The target was a MaoC family dehydratase from Actinomycetes, possibly a single domain of it.

Target sequence: MTDILDLRFGATLPTVVLPAVSAEKMKTMAALLSDSNPIHFDVNAVRALGMGERPVNQGPTNMAYVMNYLGEVFGSVNDVRKLSVRFVGNVCAGDILEVSGTVDEVDVDLCTLTIQLRIQGGPLALTARASVTRRAVTQ

Starting minibinder, 63 residues: MTIKELAKSIKKMFSPLDIIYMELDYTDDEATIYMKSKNSEINAYLKKKGNFWFIVETEIEFK

The two are predicted to dock like this:
Amino acid sequence: MTDILDLRFGATLPTVVLPAVSAEKMKTMAALLSDSNPIHFDVNAVRALGMGERPVNQGPTNMAYVMNYLGEVFGSVNDVRKLSVRFVGNVCAGDILEVSGTVDEVDVDLCTLTIQLRIQGGPLALTARASVTRRAVTQ
Amino acid sequence: MTIKELAKSIKKMFSPLDIIYMELDYTDDEATIYMKSKNSEINAYLKKKGNFWFIVETEIEFK
């Protein structure tokens, strides 16, 4: 359905709800990345840094949710030309996340999107701007 | 986490892009990492909290 997706200014992209963030997957990711920061698996470390009571997800994993979202909405990540991400809040084990977006600008060759990763019923964790090519939109 | 360990961890985080060049510039509590792959340029901005580094912003441009 990506060929008929409405990419006009102000259009709303579909919202995707992700499964609750898994503490077990977070430990696996820390091992794979050789990331020794204990906030991903040690609640005492999370408390000591004033970051709450639950393990904190990796920032790059949160960004990957946005890339996956773009791939789902547009059928391919190959149309993405730029992605800028600002990490504005923590995502913790057990959080249910929503990824949503809007069309900001429509130029001859590119469409600019704002994408948000939000804790369901809660605060914004990440905001992103993406530029995607328009070549497949206008049959 | 030493700066060497930070660089290793960041390169792994972007491993799907096959990073071929990395430039790291840092102070006691801030860092900027510039990376290139065959098809992309990446800038990552980090801040230190306690003894650990956190990415606060990432920019990726694909060719």

All structures and binding effects here were model predictions, and experiments might show something different.

Trial 1 made the binder mutations M13H/V56Q, which seemed to hurt predicted binding relative to the reference, the best design so far and at this point the starting one. In the binder's first helix, M13 had rested against target L33 and P60. Histidine kept that packing and added a hydrogen bond to target D35. In the binder's fourth strand, position 56 bonded to target F87 through the backbone, whether it held valine or glutamine. Binder E59 also picked up a salt bridge to target K82, so the contacts offered no clear reason for the decline. The starting design remained the reference.

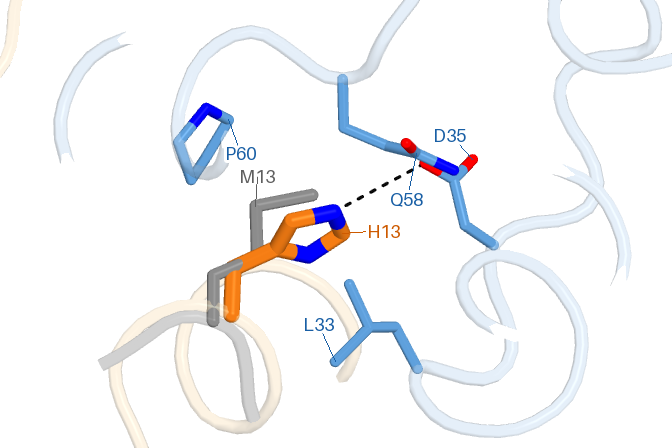
Binder M13H near target L33, D35 and P60, with the old side chain in gray, the new one in orange and target residues in blue. These views use one predicted model apiece and draw its polar contacts as dashes; only those that persist from model to model count as bonds in the text.

Carrying K49L/I60L/F62L in trial 2, the binder was predicted to hold the target more weakly than the reference did. Position 49, in the binder's third strand, only grazed target L49 before and after. In the fourth strand, L60 kept the backbone hydrogen bond to target L83 and added packing against target M63. L62 stayed on target R81 but no longer reached V80, as phenylalanine had. The smaller side chain at 62 may have been costly, although the mutations could not be judged separately. None was kept.

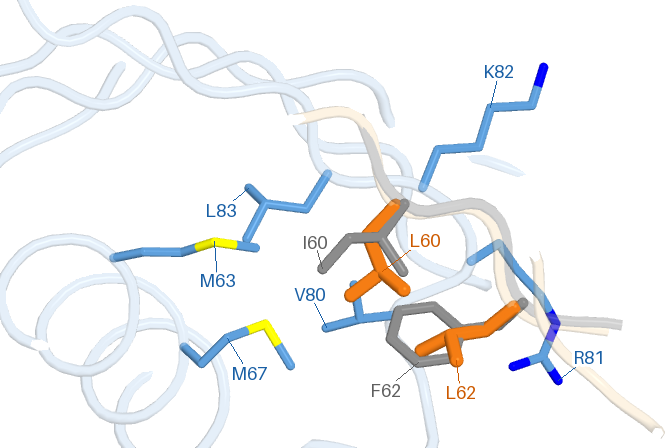
Binder I60L/F62L with target M63, V80, R81 and L83.

In trial 3, K12I/E61Q weakened predicted binding. K12, in the binder's helix, had lain against target L33 while hydrogen bonding to S34. Lysine can do both because its long carbon chain ends in an amine, whereas isoleucine could supply only the packing. In the fourth strand, Q61 stayed against target K82 and added a hydrogen bond to the backbone of R81, and binder E59 gained bonds to target K82 and S84. The lost bond to S34 was one plausible cause of the setback, and the reference stood.

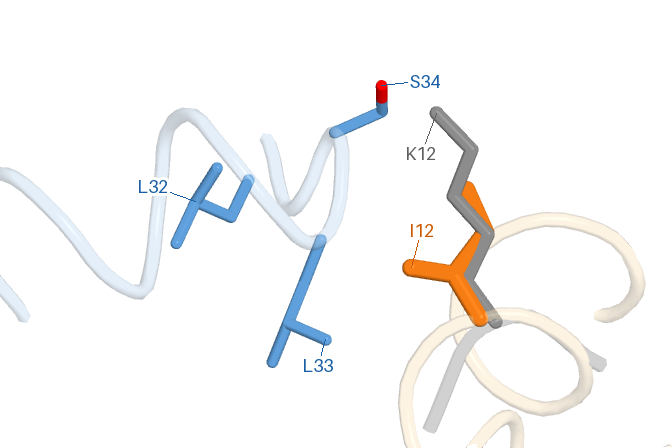
Binder K12I beside target L32, L33 and S34.

When K12I/F54W/V56M was applied in trial 4, the interaction was expected to weaken. The complex could not be placed reliably, so the new contacts were unknown. Isoleucine again removed the amine that had bonded to target S34. Binder F54 had sat against the hydrophobic target residues I39 and M51, where tryptophan may have been too bulky, and V56 had been paired with target F87 through the backbone. Which mutation mattered stayed uncertain, and all were dropped.

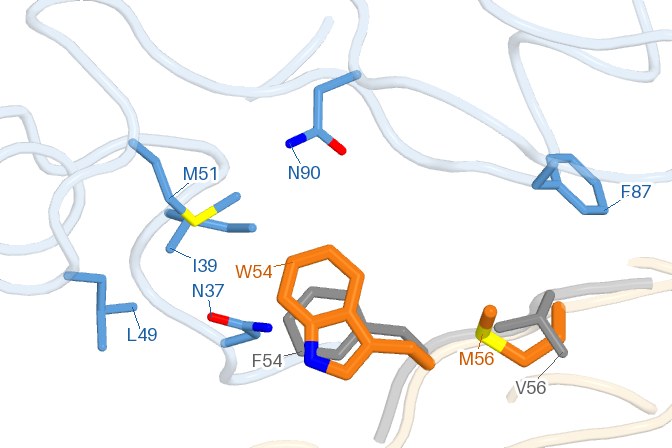
Binder F54W/V56M with target N37, I39, M51 and F87.

With S9T/K49F in trial 5, predicted binding improved. S9, in the binder's helix, had only brushed target L33, S34 and D35. Threonine, which keeps the hydroxyl and adds a methyl group, hydrogen bonded to the backbone of L33 and S34 and packed against D35. Binder position 49 went from grazing target L49 to having no consistent contact. The closer fit of T9 against this stretch of the target looked the likelier source of the gain, though it was not tested alone. This design became the reference.

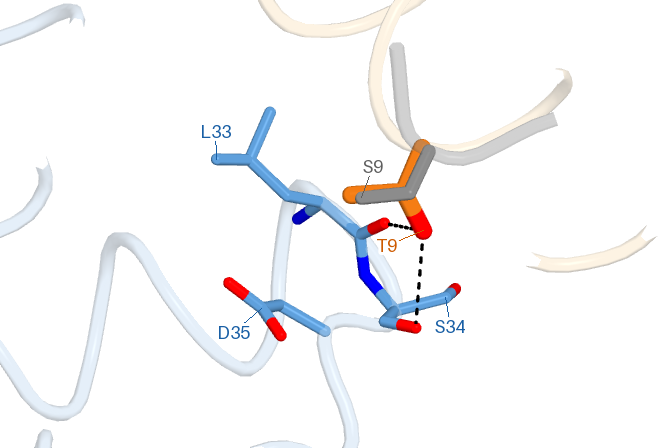
Binder S9T next to target L33, S34 and D35.

In the predictions for trial 6, F62Y appeared to compromise binding. Near the end of the binder's fourth strand, tyrosine lay against target V80 and R81 and kept the backbone hydrogen bond to R81, just as phenylalanine had. The unchanged contacts did not explain the loss. The added hydroxyl may have been partly shielded from water without finding a partner. F62 was retained.

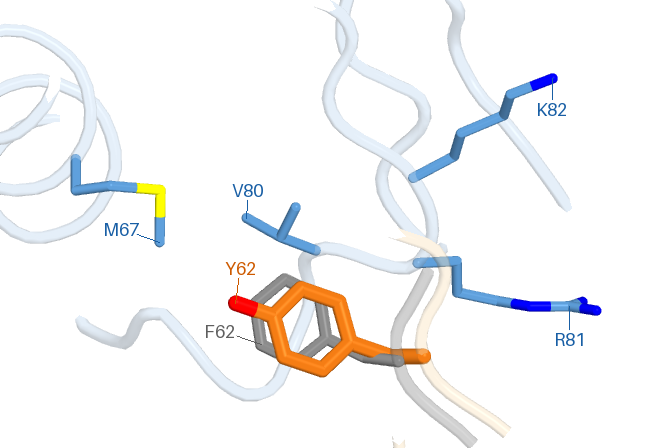
Binder F62Y with target M67, V80 and R81.

The I55P/F62Q change of trial 7 seemed to hurt predicted binding badly, and no dependable binding arrangement emerged. I55 had packed against target P60 and F87, within the binder strand that paired with the target's own strand. Proline lacks a backbone NH and fits poorly in most strand positions, so it may have distorted that pairing. Glutamine at 62 also replaced the ring on target V80 and R81 with a polar group. Either could have contributed, and the reference was unchanged.

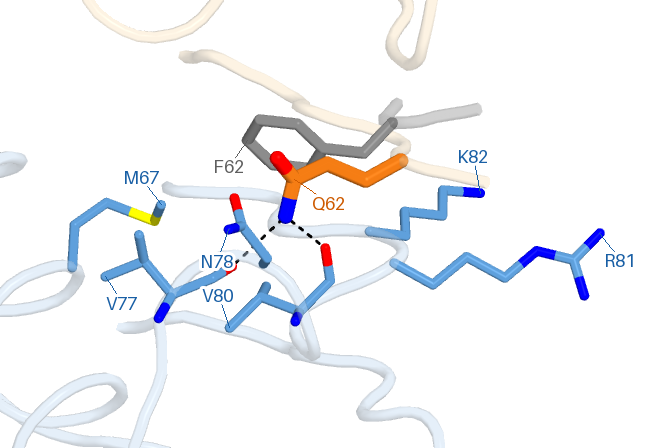
Binder F62Q with target M67, V80, R81 and K82.

Carrying T58I alone in trial 8, the binder formed a stronger modelled interaction than the reference. T58, midway along the fourth strand, had packed against target M63 and made a backbone hydrogen bond with V85. Isoleucine preserved both and also reached target F87. It shares threonine's strand-friendly branching but is larger and entirely nonpolar, which probably suited the surface formed by methionine and phenylalanine. The gain came even though binder T9 lost its bond to the backbone of target S34. I58 was carried forward.

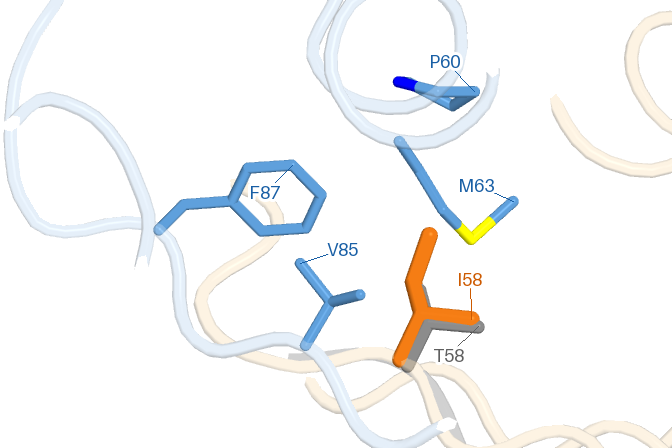
Binder T58I with target P60, M63, V85 and F87.

In trial 9, M13S/L46A/V56K/I60V improved predicted binding. In the binder's helix, the small S13 kept contact with target P60 but gave up methionine's contacts with L33 and Q58. Position 46, in the third strand, made no lasting contact in either form. K56 and V60 preserved the backbone bonds to target F87 and L83, and V60 packed on target M63 as isoleucine had in the reference. Elsewhere, binder I55 left target P60, while binder E59 gained a salt bridge to target K82 and a hydrogen bond to S84. Those bonds may have helped, but they had also appeared in the unsuccessful trial 3. No single mutation could be credited, and all four entered the reference.

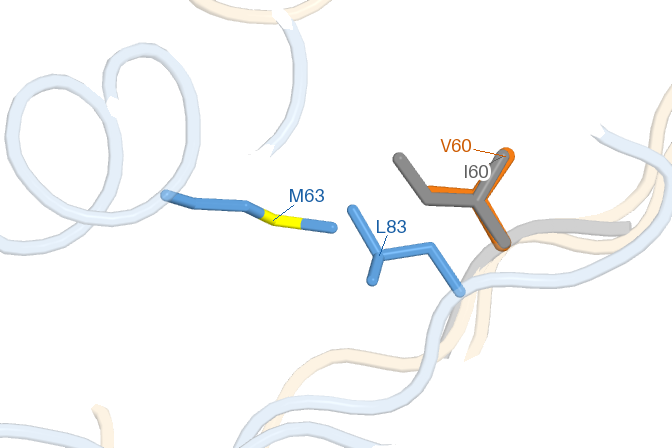
Binder I60V beside target M63 and L83.

When K12P/F54W/I58L/F62L was applied in trial 10, binding was expected to weaken sharply, and the binder's position on the target became too uncertain to read contacts from. Proline at 12 removed the side chain that bonded to target S34 and could have kinked the helix. The other mutations altered the residues resting on target M51 (binder F54), M63 and F87 (binder I58), and M67 and R81 (binder F62). With so much disturbed at once, the result said little about any one of them. The set was discarded.

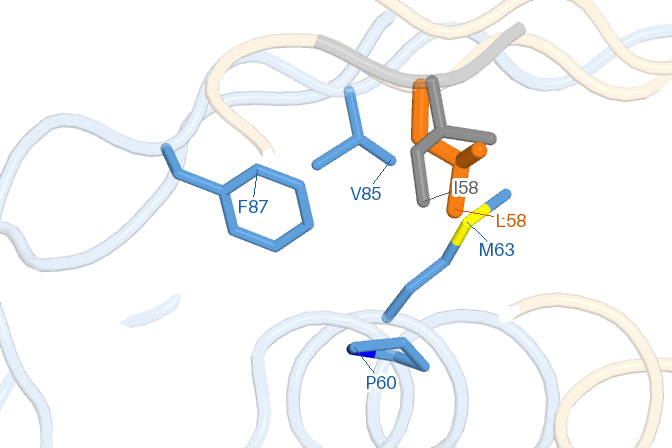
Binder I58L with target P60, M63, V85 and F87.

With E59Y in trial 11, predicted binding weakened. Tyrosine still lay against target K82 and S84, but the salt bridge to K82 and the hydrogen bond to S84 were gone. As the only mutation, it gave good grounds to infer that this position in the binder's fourth strand benefited from a carboxylate facing the target's lysine, and that packing was no substitute. E59 stayed.

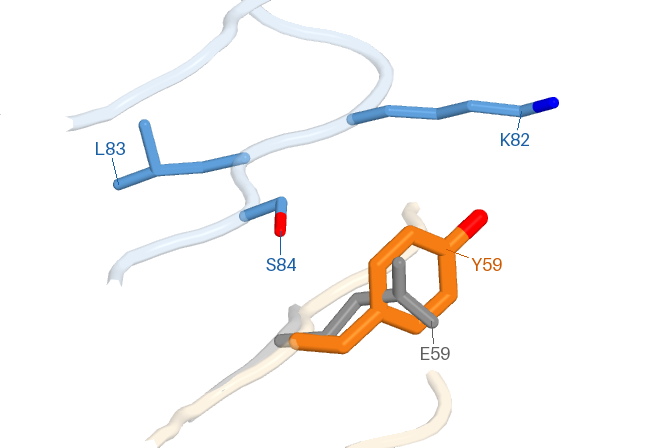
Binder E59Y with target K82, L83 and S84.

In trial 12, M1Q/F52Y/V60R appeared to compromise modelled binding severely. At the binder's N-terminus, M1 had packed against target D35 and N37, which glutamine only skimmed. Y52 shifted from target L49 to N37 and P38. R60 kept the backbone bond to target L83 but lost valine's packing on M63, and a long, charged side chain may have been poorly suited beside that methionine. Small gains elsewhere, including binder I55 returning to target P60, did not compensate. The reference stood.

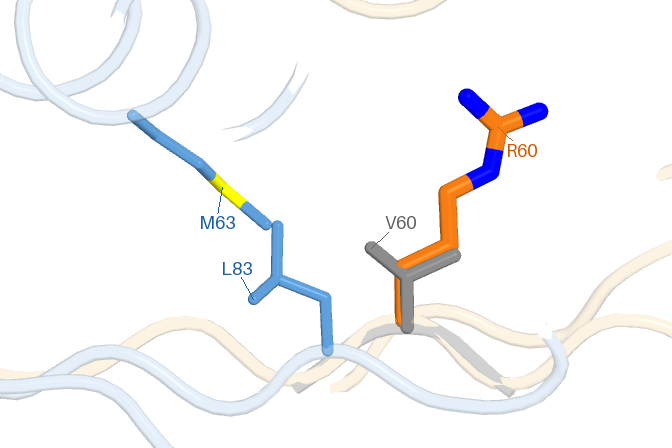
Binder V60R beside target M63 and L83.

The M1Y/F14H/E57L change of trial 13 also seemed to hurt predicted binding greatly. Binder Y1 lay against target S36 and N37, where methionine had touched D35 and N37. Position 14 in the helix had only marginal contact with target M63 either way, though histidine could have upset packing within the binder. L57 stayed against target R86 but lacked the negative charge that had formed a salt bridge with it in the starting design. Binder V60 also lost contact with target M63. These shifts did not clearly account for so large a drop, and none of the mutations was kept.

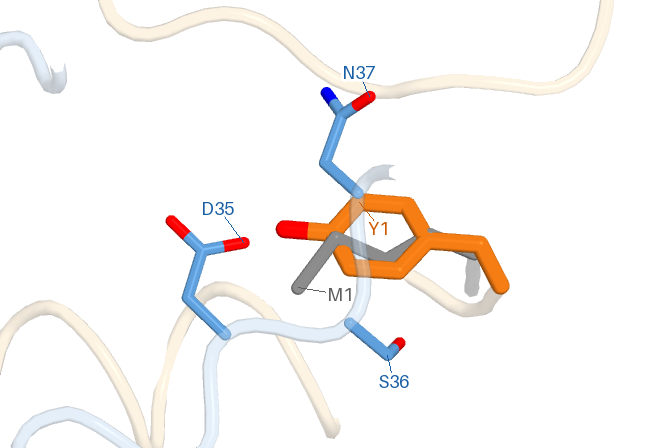
Binder M1Y near target D35, S36 and N37.

Carrying S15F/F49L/F52Y in trial 14, the binder was predicted to bind more strongly than the reference. Position 15, in a binder loop, had no persistent target contact before or after. Binder L49 packed against target L49, which F49 had not done, while Y52 moved from that leucine to target N37 and P38. Binder F54 also reached target N37, and binder K8 and T9 gained contacts with target S34. Binder V60 and F62 lost their packing on target M63 and M67, respectively. A closer fit along target S34 to P38 may have outweighed those losses. F52Y had also been part of trial 12, so the credit belonged to the combination, which became the reference.

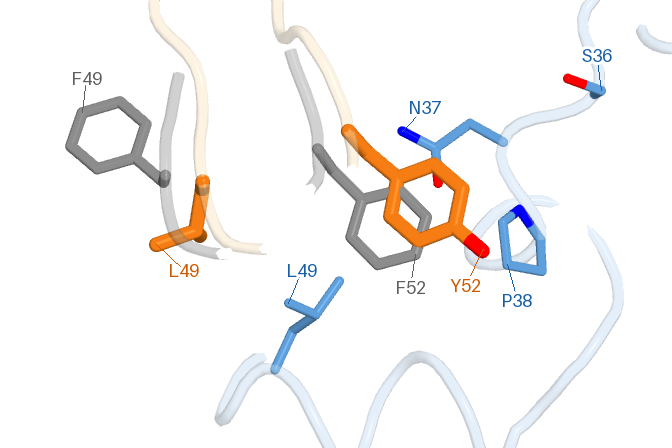
Binder F49L/F52Y with target N37, P38 and L49.

In trial 15, M35L/S37D/L49F/K56Q greatly weakened predicted binding. Positions 35 and 37, in the binder's second strand, did not regularly touch the target, so any effect was presumably indirect, perhaps through the fold. Phenylalanine at binder position 49 reduced the packing on target L49 to a graze, and Q56 kept the backbone bond to target F87. Binder F54 and E61 lost contact with target N37 and K82, respectively, while binder E5 gained a hydrogen bond to target S36. The contacts only partly explained the size of the loss, and the reference was kept.

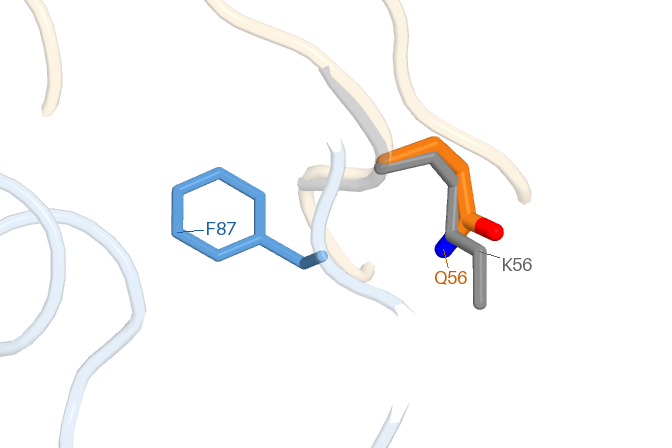
Binder K56Q beside target F87.

When I55E/K56E/E61W/F62L was applied in trial 16, the interaction was expected to weaken markedly. All four sat in the binder's fourth strand. E55 hydrogen bonded to the backbone of target G59 and still touched F87, but lost isoleucine's packing on P60. Placing a charge against these nonpolar residues may have been costly. E56, W61 and L62 kept their predecessors' contacts with target F87, K82 and R81, although the first two changed the charge along the strand. Binder K8 and T9 also lost contacts with target S34. The design was set aside.

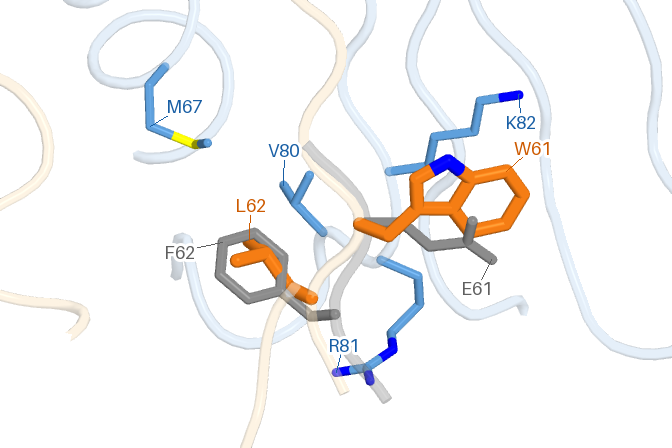
Binder E61W/F62L with target M67, V80, R81 and K82.

With V60S/F62I in trial 17, predicted binding weakened. The backbone bonds to target L83 and R81 survived, and I62 packed on R81 as phenylalanine had. Elsewhere, binder M1 left target N37 and binder E5 bonded to target S36. The contacts at the mutated positions gave no explanation. Serine favors strands less than valine does, and isoleucine covers less surface than phenylalanine, so either may have loosened this end of the strand. Neither was adopted.

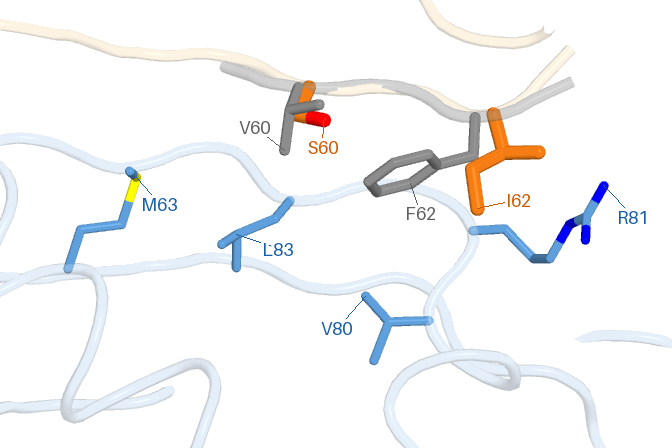
Binder V60S/F62I with target M63, V80, R81 and L83.

In the predictions for trial 18, T9I appeared to be about neutral. Isoleucine kept the packing on target L33 and D35 but could not make threonine's hydrogen bonds to the backbone of L33 and S34. Binder K8 and K12 also lost packing on target S34, as did binder F54 on target N37. This suggested that the hydroxyl was dispensable, perhaps because a larger nonpolar side chain made up for it. With no clear gain, T9 remained.

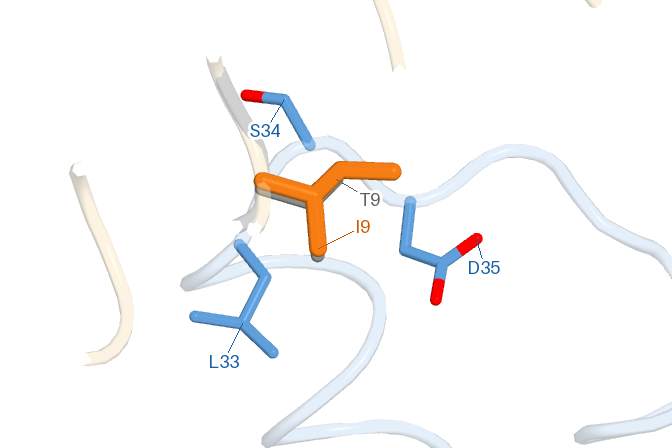
Binder T9I next to target L33, S34 and D35.

The K12F/E61M/F62S change of trial 19 seemed to hurt predicted binding. Binder F12 packed against target L33 and S34 but, like isoleucine earlier, could not hydrogen bond to S34. M61 stayed on target K82 without glutamate's complementary charge. S62 kept the backbone bond to target R81 but no longer packed against it, and binder M1 left target N37. Any of these losses could have contributed, and the reference stood.

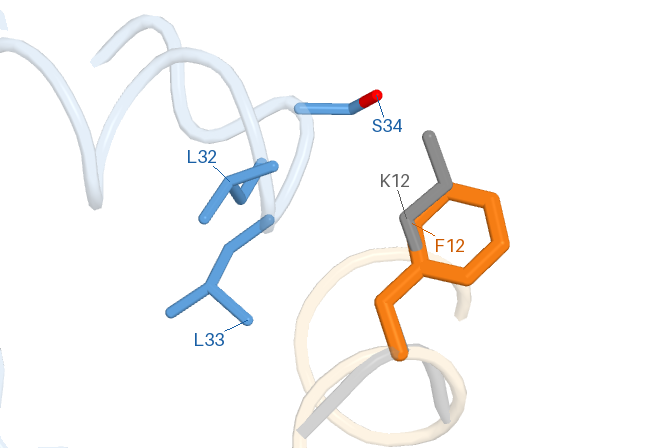
Binder K12F beside target L32, L33 and S34.

The best design overall was that of trial 14, which differed from the start by S9T/M13S/S15F/L46A/K49L/F52Y/V56K/T58I/I60V. It was predicted to bind far better than the starting design, and its interface was modelled with confidence.

Final sequence: MTIKELAKTIKKSFFPLDIIYMELDYTDDEATIYMKSKNSEINAYAKKLGNYWFIKEIEVEFK

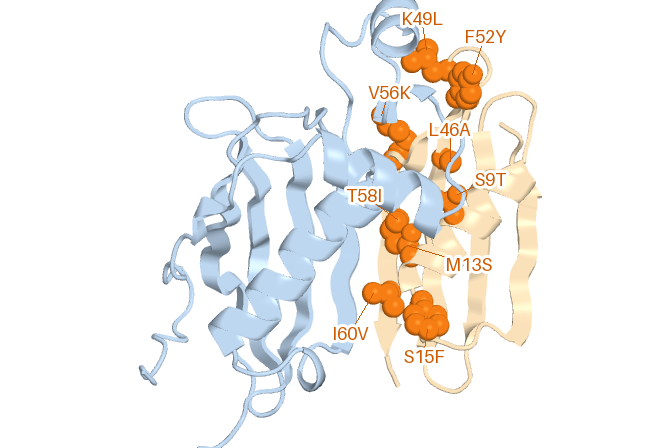
The whole final complex, with the target in pale blue, the binder in pale orange and the side chains that differ from the start as orange spheres.

Overall, the predictions favored a binder strand paired with the target's R81 to F87 strand, through backbone bonds from binder positions 56, 58, 60 and 62. They favored hydrophobic side chains facing target P60, M63 and F87, most clearly isoleucine at binder position 58, with I55 and F14 alongside. Valine served at binder position 60, and no design that replaced F62 improved, even with tyrosine alone. On the strand's other face, they favored acidic residues opposite target K82 and R86, with direct evidence for binder E59 and weaker support for E57 and E61.

Along target L33 to I39, the favored design used a branched residue at binder position 9, where threonine and isoleucine did about equally well, and a lysine at 12 that could both pack and hydrogen bond. Binder Y52 and F54 covered target N37, P38, I39 and M51, and binder L49 met target L49. The predictions argued against giving up the charge of E59 and, less directly because these mutations came in groups, against proline in the binder's helix or pairing strand, tryptophan at 54, a nonpolar residue at 12, and charged side chains at 55 or 60.